Shaping a nanobody against a polyketide cyclase family protein

The target is an Actinomycetes protein of the polyketide cyclase / dehydrase and lipid transport family, possibly a single domain: MRLTLHARGPQPADEVWERYAVPARWPEWAPYILGVDTAADRIRPGVTGQVRGPLGVTVSFAVTEVDERARTWAWDVALGAGASPLNRVRLSLDHGVRPSGAGTRTWLTVHGPPAVVLPYLVPARLSLEMLVRRPARAR

The starting binder is a nanobody: QLQLVESGGGLVQAGGSMRLSCAASGFLDIYYAGWHRQAPGKQRELVAKIRGGSTSYDDSVKGRFTISRDNTKNTVYLQMNSLKVEDTAVYYCAALDYAGDQFNYYWGQGTQVTVSS

The predicted pose of the binder on its target:
């Protein structure tokens, strides 16, 4: 199953890109991300780590592609352990950012089994709206 | 630690063909694999990938290069046809595995491809 979500909002494209590109910033805008465990300060191919969510849920991730000039990136995420088919909740995610006036348009293309993609659309929609609408924190 | 080893590179005349292989040193569930290249003075670029059941190619190699895999041999291939001088680069294999609740991303050490006119 392959679905694309779009969101548009007032935050500038360079700020929205930095929100994607810096894993430590993911909790600032993604409401289902409470923390990120990774050795990397910025995404690039080969960056791996864990995202901590509510109720102790942990999602593993790997960044597969980054194009800083085009402001696109891709990553895979997975939930579960071992070789069991029930432990193979996996999605492939492709993101992009483009200016839209003074603000930004972003998109997310989700690839995966329908049983995983469809429930994911709810938290994904909320996260994209927060990404492009939430004001930057004061320094 | 699992390693990727590229082979099959070398010197070839323009218009020729070459097949690169990328073999894993142990079992690897090849869901994502890619071939990257880096020409002198340029950044490493993705030229072909497999992601799940889908393949995709950079426009500069589309129709000339074909990526494939053999999961029984833990090997990814890049068939390169109608080679051009601008295809000269070091070619790197990358692969992603998910085991033990962790993703592991592997790079090979690279193989030189030189296309002479």
């Amino acid at each position: 199953m392959r679905l694309t979500l779009h969101a548009r909002g007032p935050q500038p494209a360079d700020e929205v890109w930095e929100r994607y590109a810096v894993p430590a910033r993911w909790p600032e805008w993604a409401p289902y991300i409470l923390g990120v465990d990774t050795a990397a300060d910025r995404i690039r191919p080969g960056v791996t780590g864990q995202v901590r969510g509510p109720l102790g849920v942990t999602v593993s991730f790997a960044v597969t592609e980054v194009d800083e000039r085009a402001r696109t990136w891709a990553w895979d995420v997975a939930l579960g352990a071992g070789a069991s088919p029930l432990n193979r909740v996996r999605l492939s995610l492709d993101h992009g950012v483009r200016p839209s006036g003074a603000g930004t348009r972003t998109w997310l293309t989700v690839h995966g089994p329908p049983a995983v993609v469809l429930p994911y659309l709810v938290p994904a929609r909320l996260s994209l709206e927060m990404l492009v609408r939430r004001p930057a924190r004061a320094r | 630690q699992l390693q990727l080893v590229e082979s099959g590179g070398g010197l070839v005349q323009a218009g020729g063909s070459m097949r690169l292989s990328c073999a894993a040193s142990g079992f690897l569930d090849i869901y994502y694999a890619g071939w990257h290249r880096q020409a002198p003075g340029k950044q490493r670029e993705l030229v072909a990938k497999i992601r799940g059941g889908s393949t995709s190619y950079d426009d500069s190699v589309k129709g000339r290069f074909t990526i494939s895999r053999d999961n029984t041999k833990n090997t990814v291939y890049l068939q390169m046809n109608s080679l051009k001088v601008e295809d000269t680069a070091v070619y790197y294999c990358a692969a992603l595995d998910y085991a033990g609740d962790q993703f592991n991303y592997y790079w090979g050490q690279g193989t030189q491809v030189t296309v002479s006119s």

The site lies mostly on the target's β-strands. Small side chains, including Ala62, Thr64 and Ala78, lie alongside the charged Glu65, Asp76 and Arg90, while loops contribute Pro45, Gly80 and Asn87. Numbering runs sequentially along each chain and follows no antibody scheme.

All structures and outcomes here are model predictions, untested by experiment. Each trial mutates the working design, meaning the best binder so far, and is compared with it.

Trial 1 combines Y32W in CDR1 with F103R in CDR3. Tyr32 rests on target Thr64, while Phe103 covers target Ser60 to Ala62, Asp76 to Ala78, and Arg90. Our model estimates that the pair greatly diminishes binding. No reliable binding arrangement emerges, plausibly because a positive charge replaces a well-packed ring beside target Arg90.

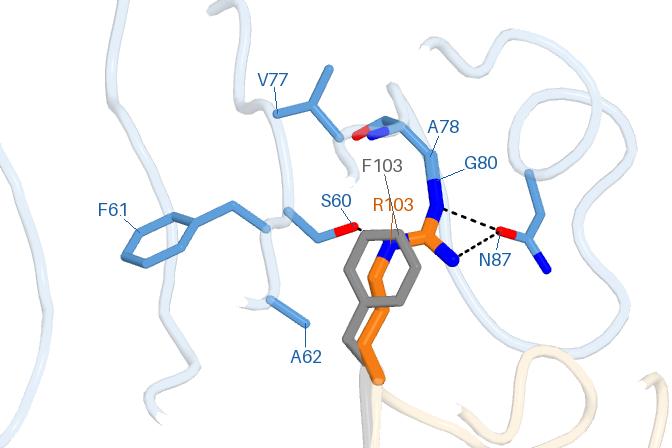
F103R is shown with the old side chain gray, the new one orange, and target residues including Phe61, Ala62 and Ala78 blue. In every panel, a dashed line is a polar contact in that particular model; the discussion ignores those that don't recur across predictions.

Trial 2 tests Y32V and Y98H. Tyr32 touches target Thr64, and Tyr98 in CDR3 lies against target Ala78 and hydrogen-bonds to the Gly80 backbone. If we introduce both, we can expect much looser binding. The binder cannot be placed confidently; shrinking both tyrosines may remove too much packing surface.

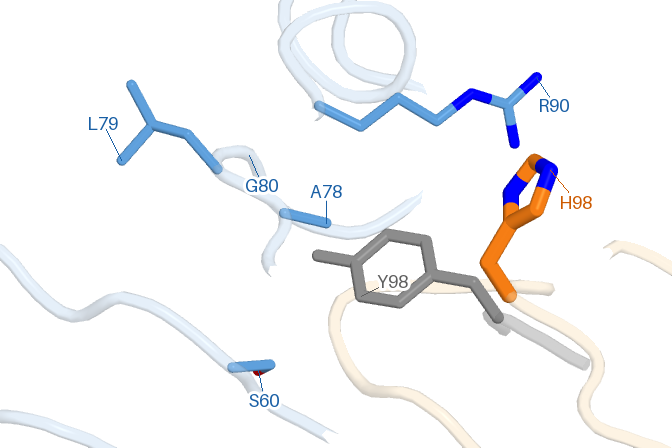
Y98H is shown with target Ala78, Leu79 and Gly80.

Trial 3 makes Y31D in CDR1 and S56G in CDR2. Tyr31 leans on target Arg90 and hydrogen-bonds to target Ser92, while Ser56 has no steady contact. In silico, these mutations should raise affinity, and both enter the working design.

Asp31 forms a salt bridge with target Arg90, which may outweigh its closeness to the negative target Asp76. Binder His36 and Trp107 now reach target Pro45. Binder Arg51 sits near target Arg90 and loses its Trp75 backbone hydrogen bond, Ser92 packing and Asp94 salt bridge on the target. Gly56 has no lasting contact but could contribute indirectly.

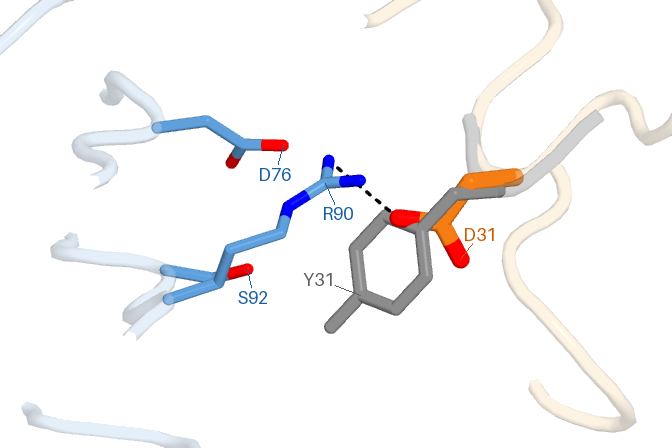
Y31D is shown with target Asp76, Arg90 and Ser92.

Trial 4 pairs D101W with F103R, both in CDR3. Asp101 touches target Ala81 and hydrogen-bonds through its backbone to target Ser60, and Phe103 covers the strands. Our model estimates sharply diminished binding and finds no dependable pose. Losing the Phe103 ring is again a likely cause, although the bulky tryptophan could also disturb the loop.

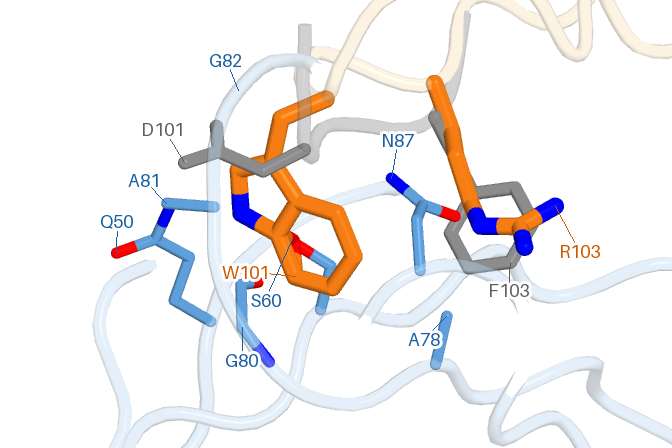
F103R and D101W are shown with target Ser60, Ala78 and Ala81.

Trial 5 brings R51H and Y98L. Arg51 in CDR2 forms a salt bridge with target Asp76 and a hydrogen bond with target Ser92; Tyr98 contacts target Ala78. With both changes, we can expect far looser binding.

His51 hydrogen-bonds to target Asp76 and touches Ser92, while Leu98 shifts to target Arg88. Binder Asp31 gains packing against target Arg90, but the contacts with target Pro45 disappear. A mostly neutral histidine probably substitutes poorly in the charge pair, though either mutation could be responsible.

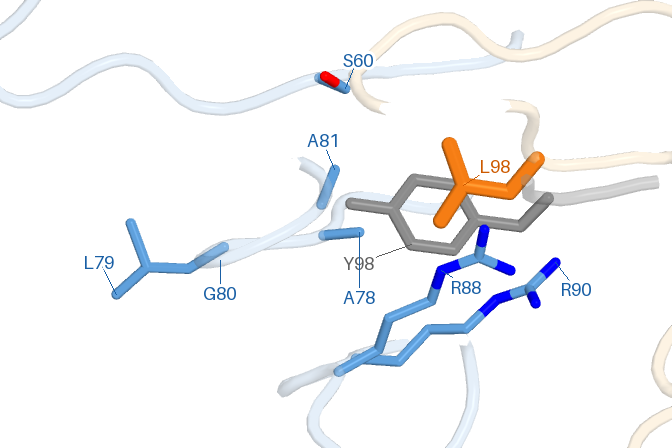
Y98L is shown with target Ala78, Arg88 and Arg90.

Trial 6 changes CDR1 through I30G and Y32L. Ile30 has no steady contact, while Tyr32 rests on target Thr64 and by now hydrogen-bonds to target Glu65. In silico, affinity should rise, and both mutations are carried forward.

Leu32 keeps the Thr64 contact without the hydrogen bond, suggesting that an aliphatic side chain suffices there. Binder Lys49 loses its packing against target Glu65, and binder Arg51 its hydrogen bond to target Ser92. Gly30 adds no contact, so the contacts do not explain the gain.

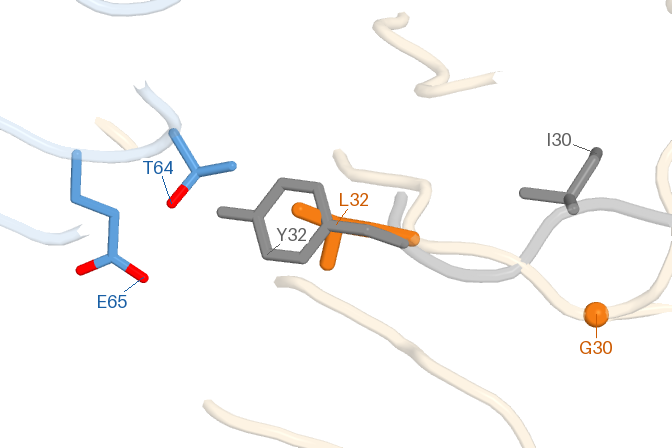
Y32L and I30G are shown with target Thr64 and Glu65.

Trial 7 tests D31Y and Y98I. Asp31 pairs with target Arg90, and Tyr98 now lies against target Ala78 and Asn87. Our model estimates greatly diminished binding, with no trustworthy pose. The starting design docks with Tyr31, so losing the salt bridge may be only part of the cause, with the missing ring at 98 another.

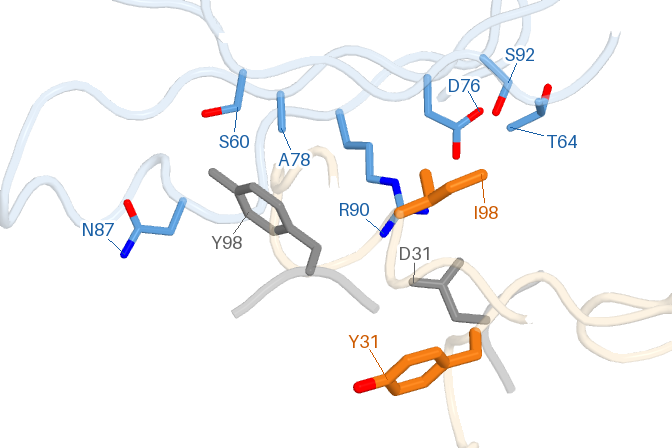
Y98I and D31Y are overlaid on the earlier design's pose, with target Ala78, Asn87 and Arg90.

Trial 8 combines L96V and F103K. Leu96 in CDR3 touches target Asp76, part of the patch beneath Phe103. If we introduce both, the prediction is much looser binding. No clear complex emerges. Lysine, like arginine, probably cannot replace a flat hydrophobic ring near target Arg90, and valine has less reach than leucine.

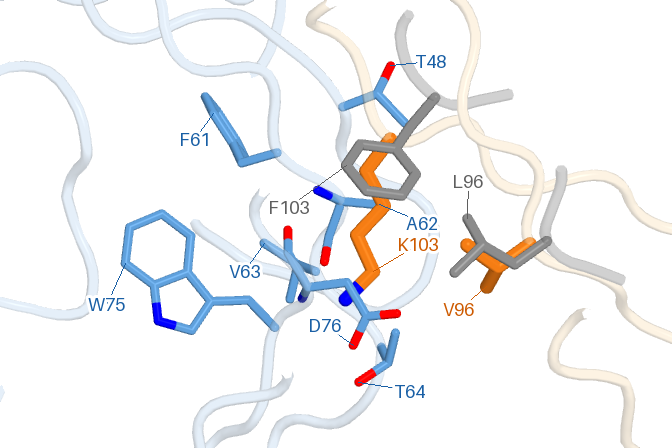
F103K and L96V are overlaid on the earlier design's pose, with target Phe61, Ala62 and Asp76.

Trial 9 makes Y98F and Y105L in CDR3. Tyr98 contacts target Ala78 and Asn87, and Tyr105 lies over target Gly46. In silico, affinity should fall steeply, and the pose becomes uncertain. Since phenylalanine retains the ring, the loss could reflect the missing hydroxyl at 98, the smaller side chain at 105, or both.

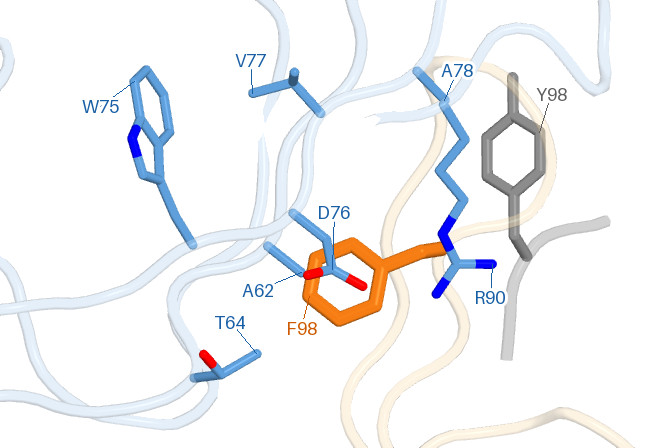
Y98F is overlaid on the earlier design's pose, with target Asp76, Ala78 and Arg90.

Trial 10 pairs D31Y with Q102I. Asp31 bridges to target Arg90, while Gln102 in CDR3 only grazes target Gln50 and Ser60. Our model estimates a large loss of binding and cannot settle on a pose. Removing the charge pair may matter again, or β-branched isoleucine may reshape the loop beside binder Phe103.

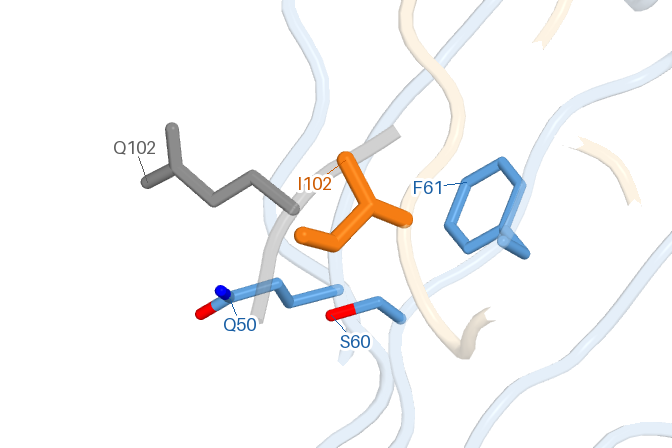
Q102I is overlaid on the earlier design's pose, with target Gln50, Ser60 and Phe61.

Trial 11 brings R51Q and L96I. Both original residues meet target Asp76, Arg51 through charge and Leu96 through packing. With these mutations, we can expect far looser binding. No reliable contacts can be read. Neutral glutamine cannot form the salt bridge, a plausible cause, although isoleucine's different branching may contribute.

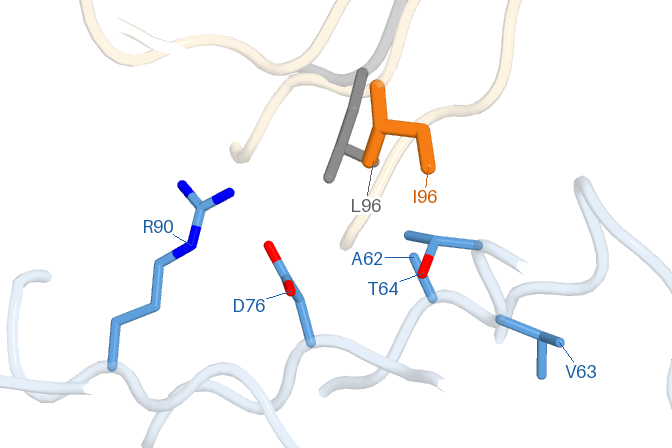
L96I is overlaid on the earlier design's pose, with target Ala62, Thr64 and Asp76.

Trial 12 tests D101H and F103Q. Asp101 bonds through its backbone to target Ser60 and now touches target Gly80; Phe103 spans the strands. In silico, affinity should drop sharply, with no convincing pose. Glutamine is uncharged, so lost aromatic packing is a better common explanation at 103 than repulsion alone.

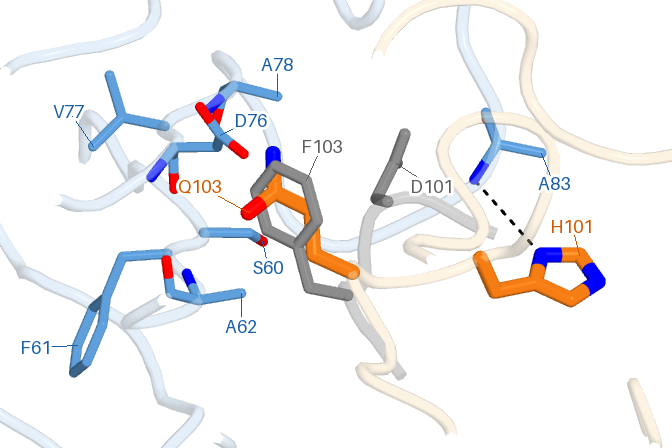
F103Q and D101H are shown with target Ser60, Ala62 and Ala78.

Trial 13 changes CDR2 through K49H and R51M. Lys49 forms a salt bridge with target Glu65, as Arg51 does with target Asp76. Our model estimates much weaker binding and leaves the placement unresolved. The likely cost is that both target acids lose their positive partners.

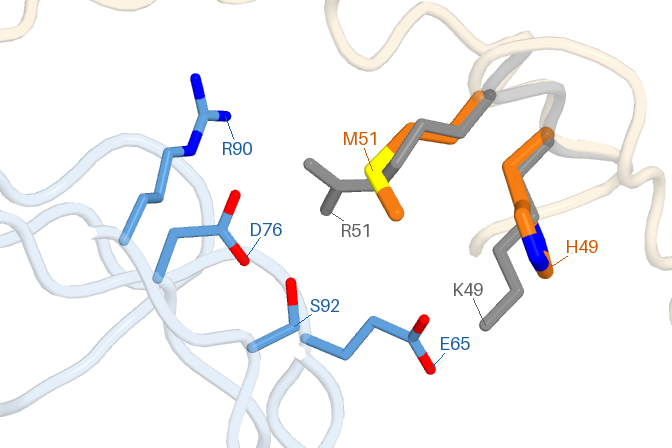
R51M and K49H are overlaid on the earlier design's pose, with target Glu65 and Asp76.

Trial 14 combines R51H and D101Y. Arg51 pairs with target Asp76, and Asp101 meets target Ser60 and Gly80. If we introduce both, we can expect much looser binding. There is no dependable pose. An earlier His51 variant still docks, hinting that Tyr101 adds a cost, although other positions differ too.

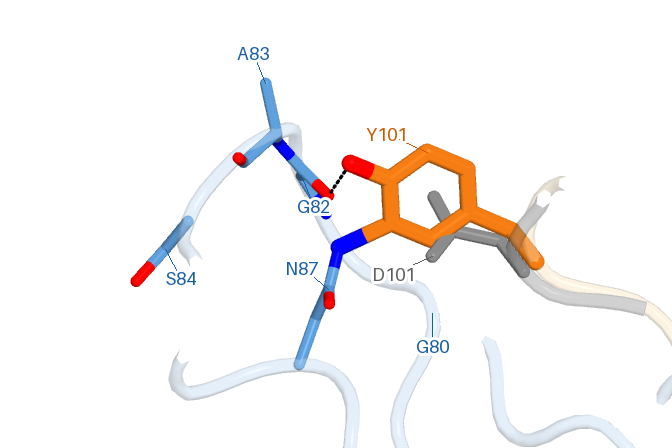
D101Y is shown with target Gly80, Gly82 and Asn87.

Trial 15 makes L96D and Q102T. Leu96 rests against target Asp76, and Gln102 brushes target Gln50 and Ser60. In silico, affinity should be far lower, and the binder finds no clear position. An aspartate facing target Asp76 probably trades packing for repulsion, though Thr102 cannot be ruled out.

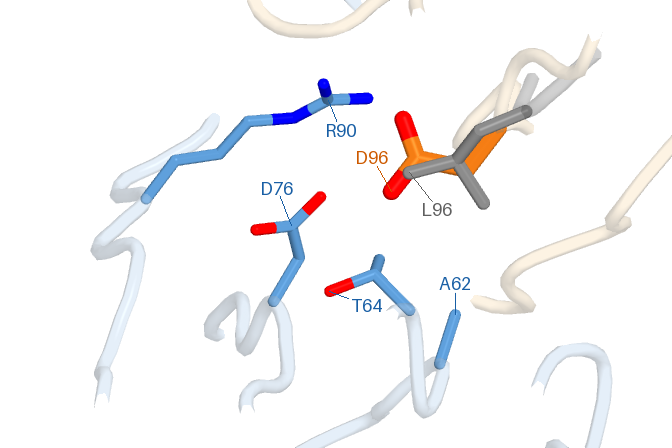
L96D is shown with target Ala62, Asp76 and Arg90.

The best design comes from trial 6, carries I30G, Y31D, Y32L and S56G, and is predicted to bind far better than the start, with a confidently modelled interface: QLQLVESGGGLVQAGGSMRLSCAASGFLDGDLAGWHRQAPGKQRELVAKIRGGSTGYDDSVKGRFTISRDNTKNTVYLQMNSLKVEDTAVYYCAALDYAGDQFNYYWGQGTQVTVSS

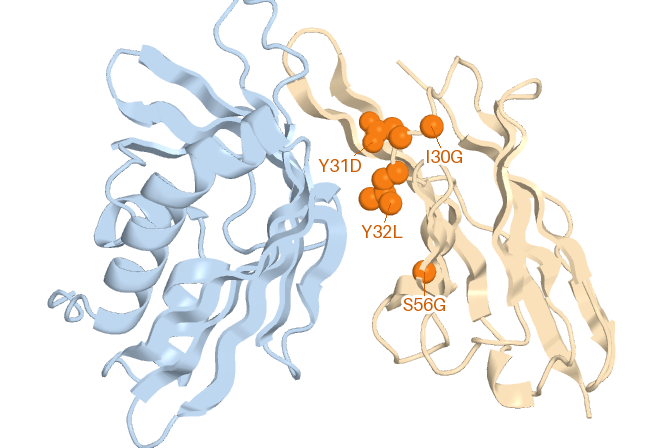
The final complex shows the target in pale blue and the binder in pale orange, with side chains that differ from the start as orange spheres.

Because every mutation comes paired, the lessons for single positions are inferences. The predictions favor an aromatic Phe103 across the target strands around Ala62 and Ala78. Around it, they favor binder Leu96 against target Asp76, Tyr98 against target Ala78 and Asn87, and Tyr105 over target Gly46. Leucine suffices at binder position 32, on target Thr64.

They also favor complementary charges: binder Asp31 for target Arg90, Lys49 for target Glu65, and Arg51 for target Asp76. The changes to avoid in the binder appear to be polar or charged residues at 103, a neutral residue at 51, an acid at 96, and bulky rings at 101. Even conservative CDR3 changes deserve caution, since every pair that alters this loop is predicted to bind far worse.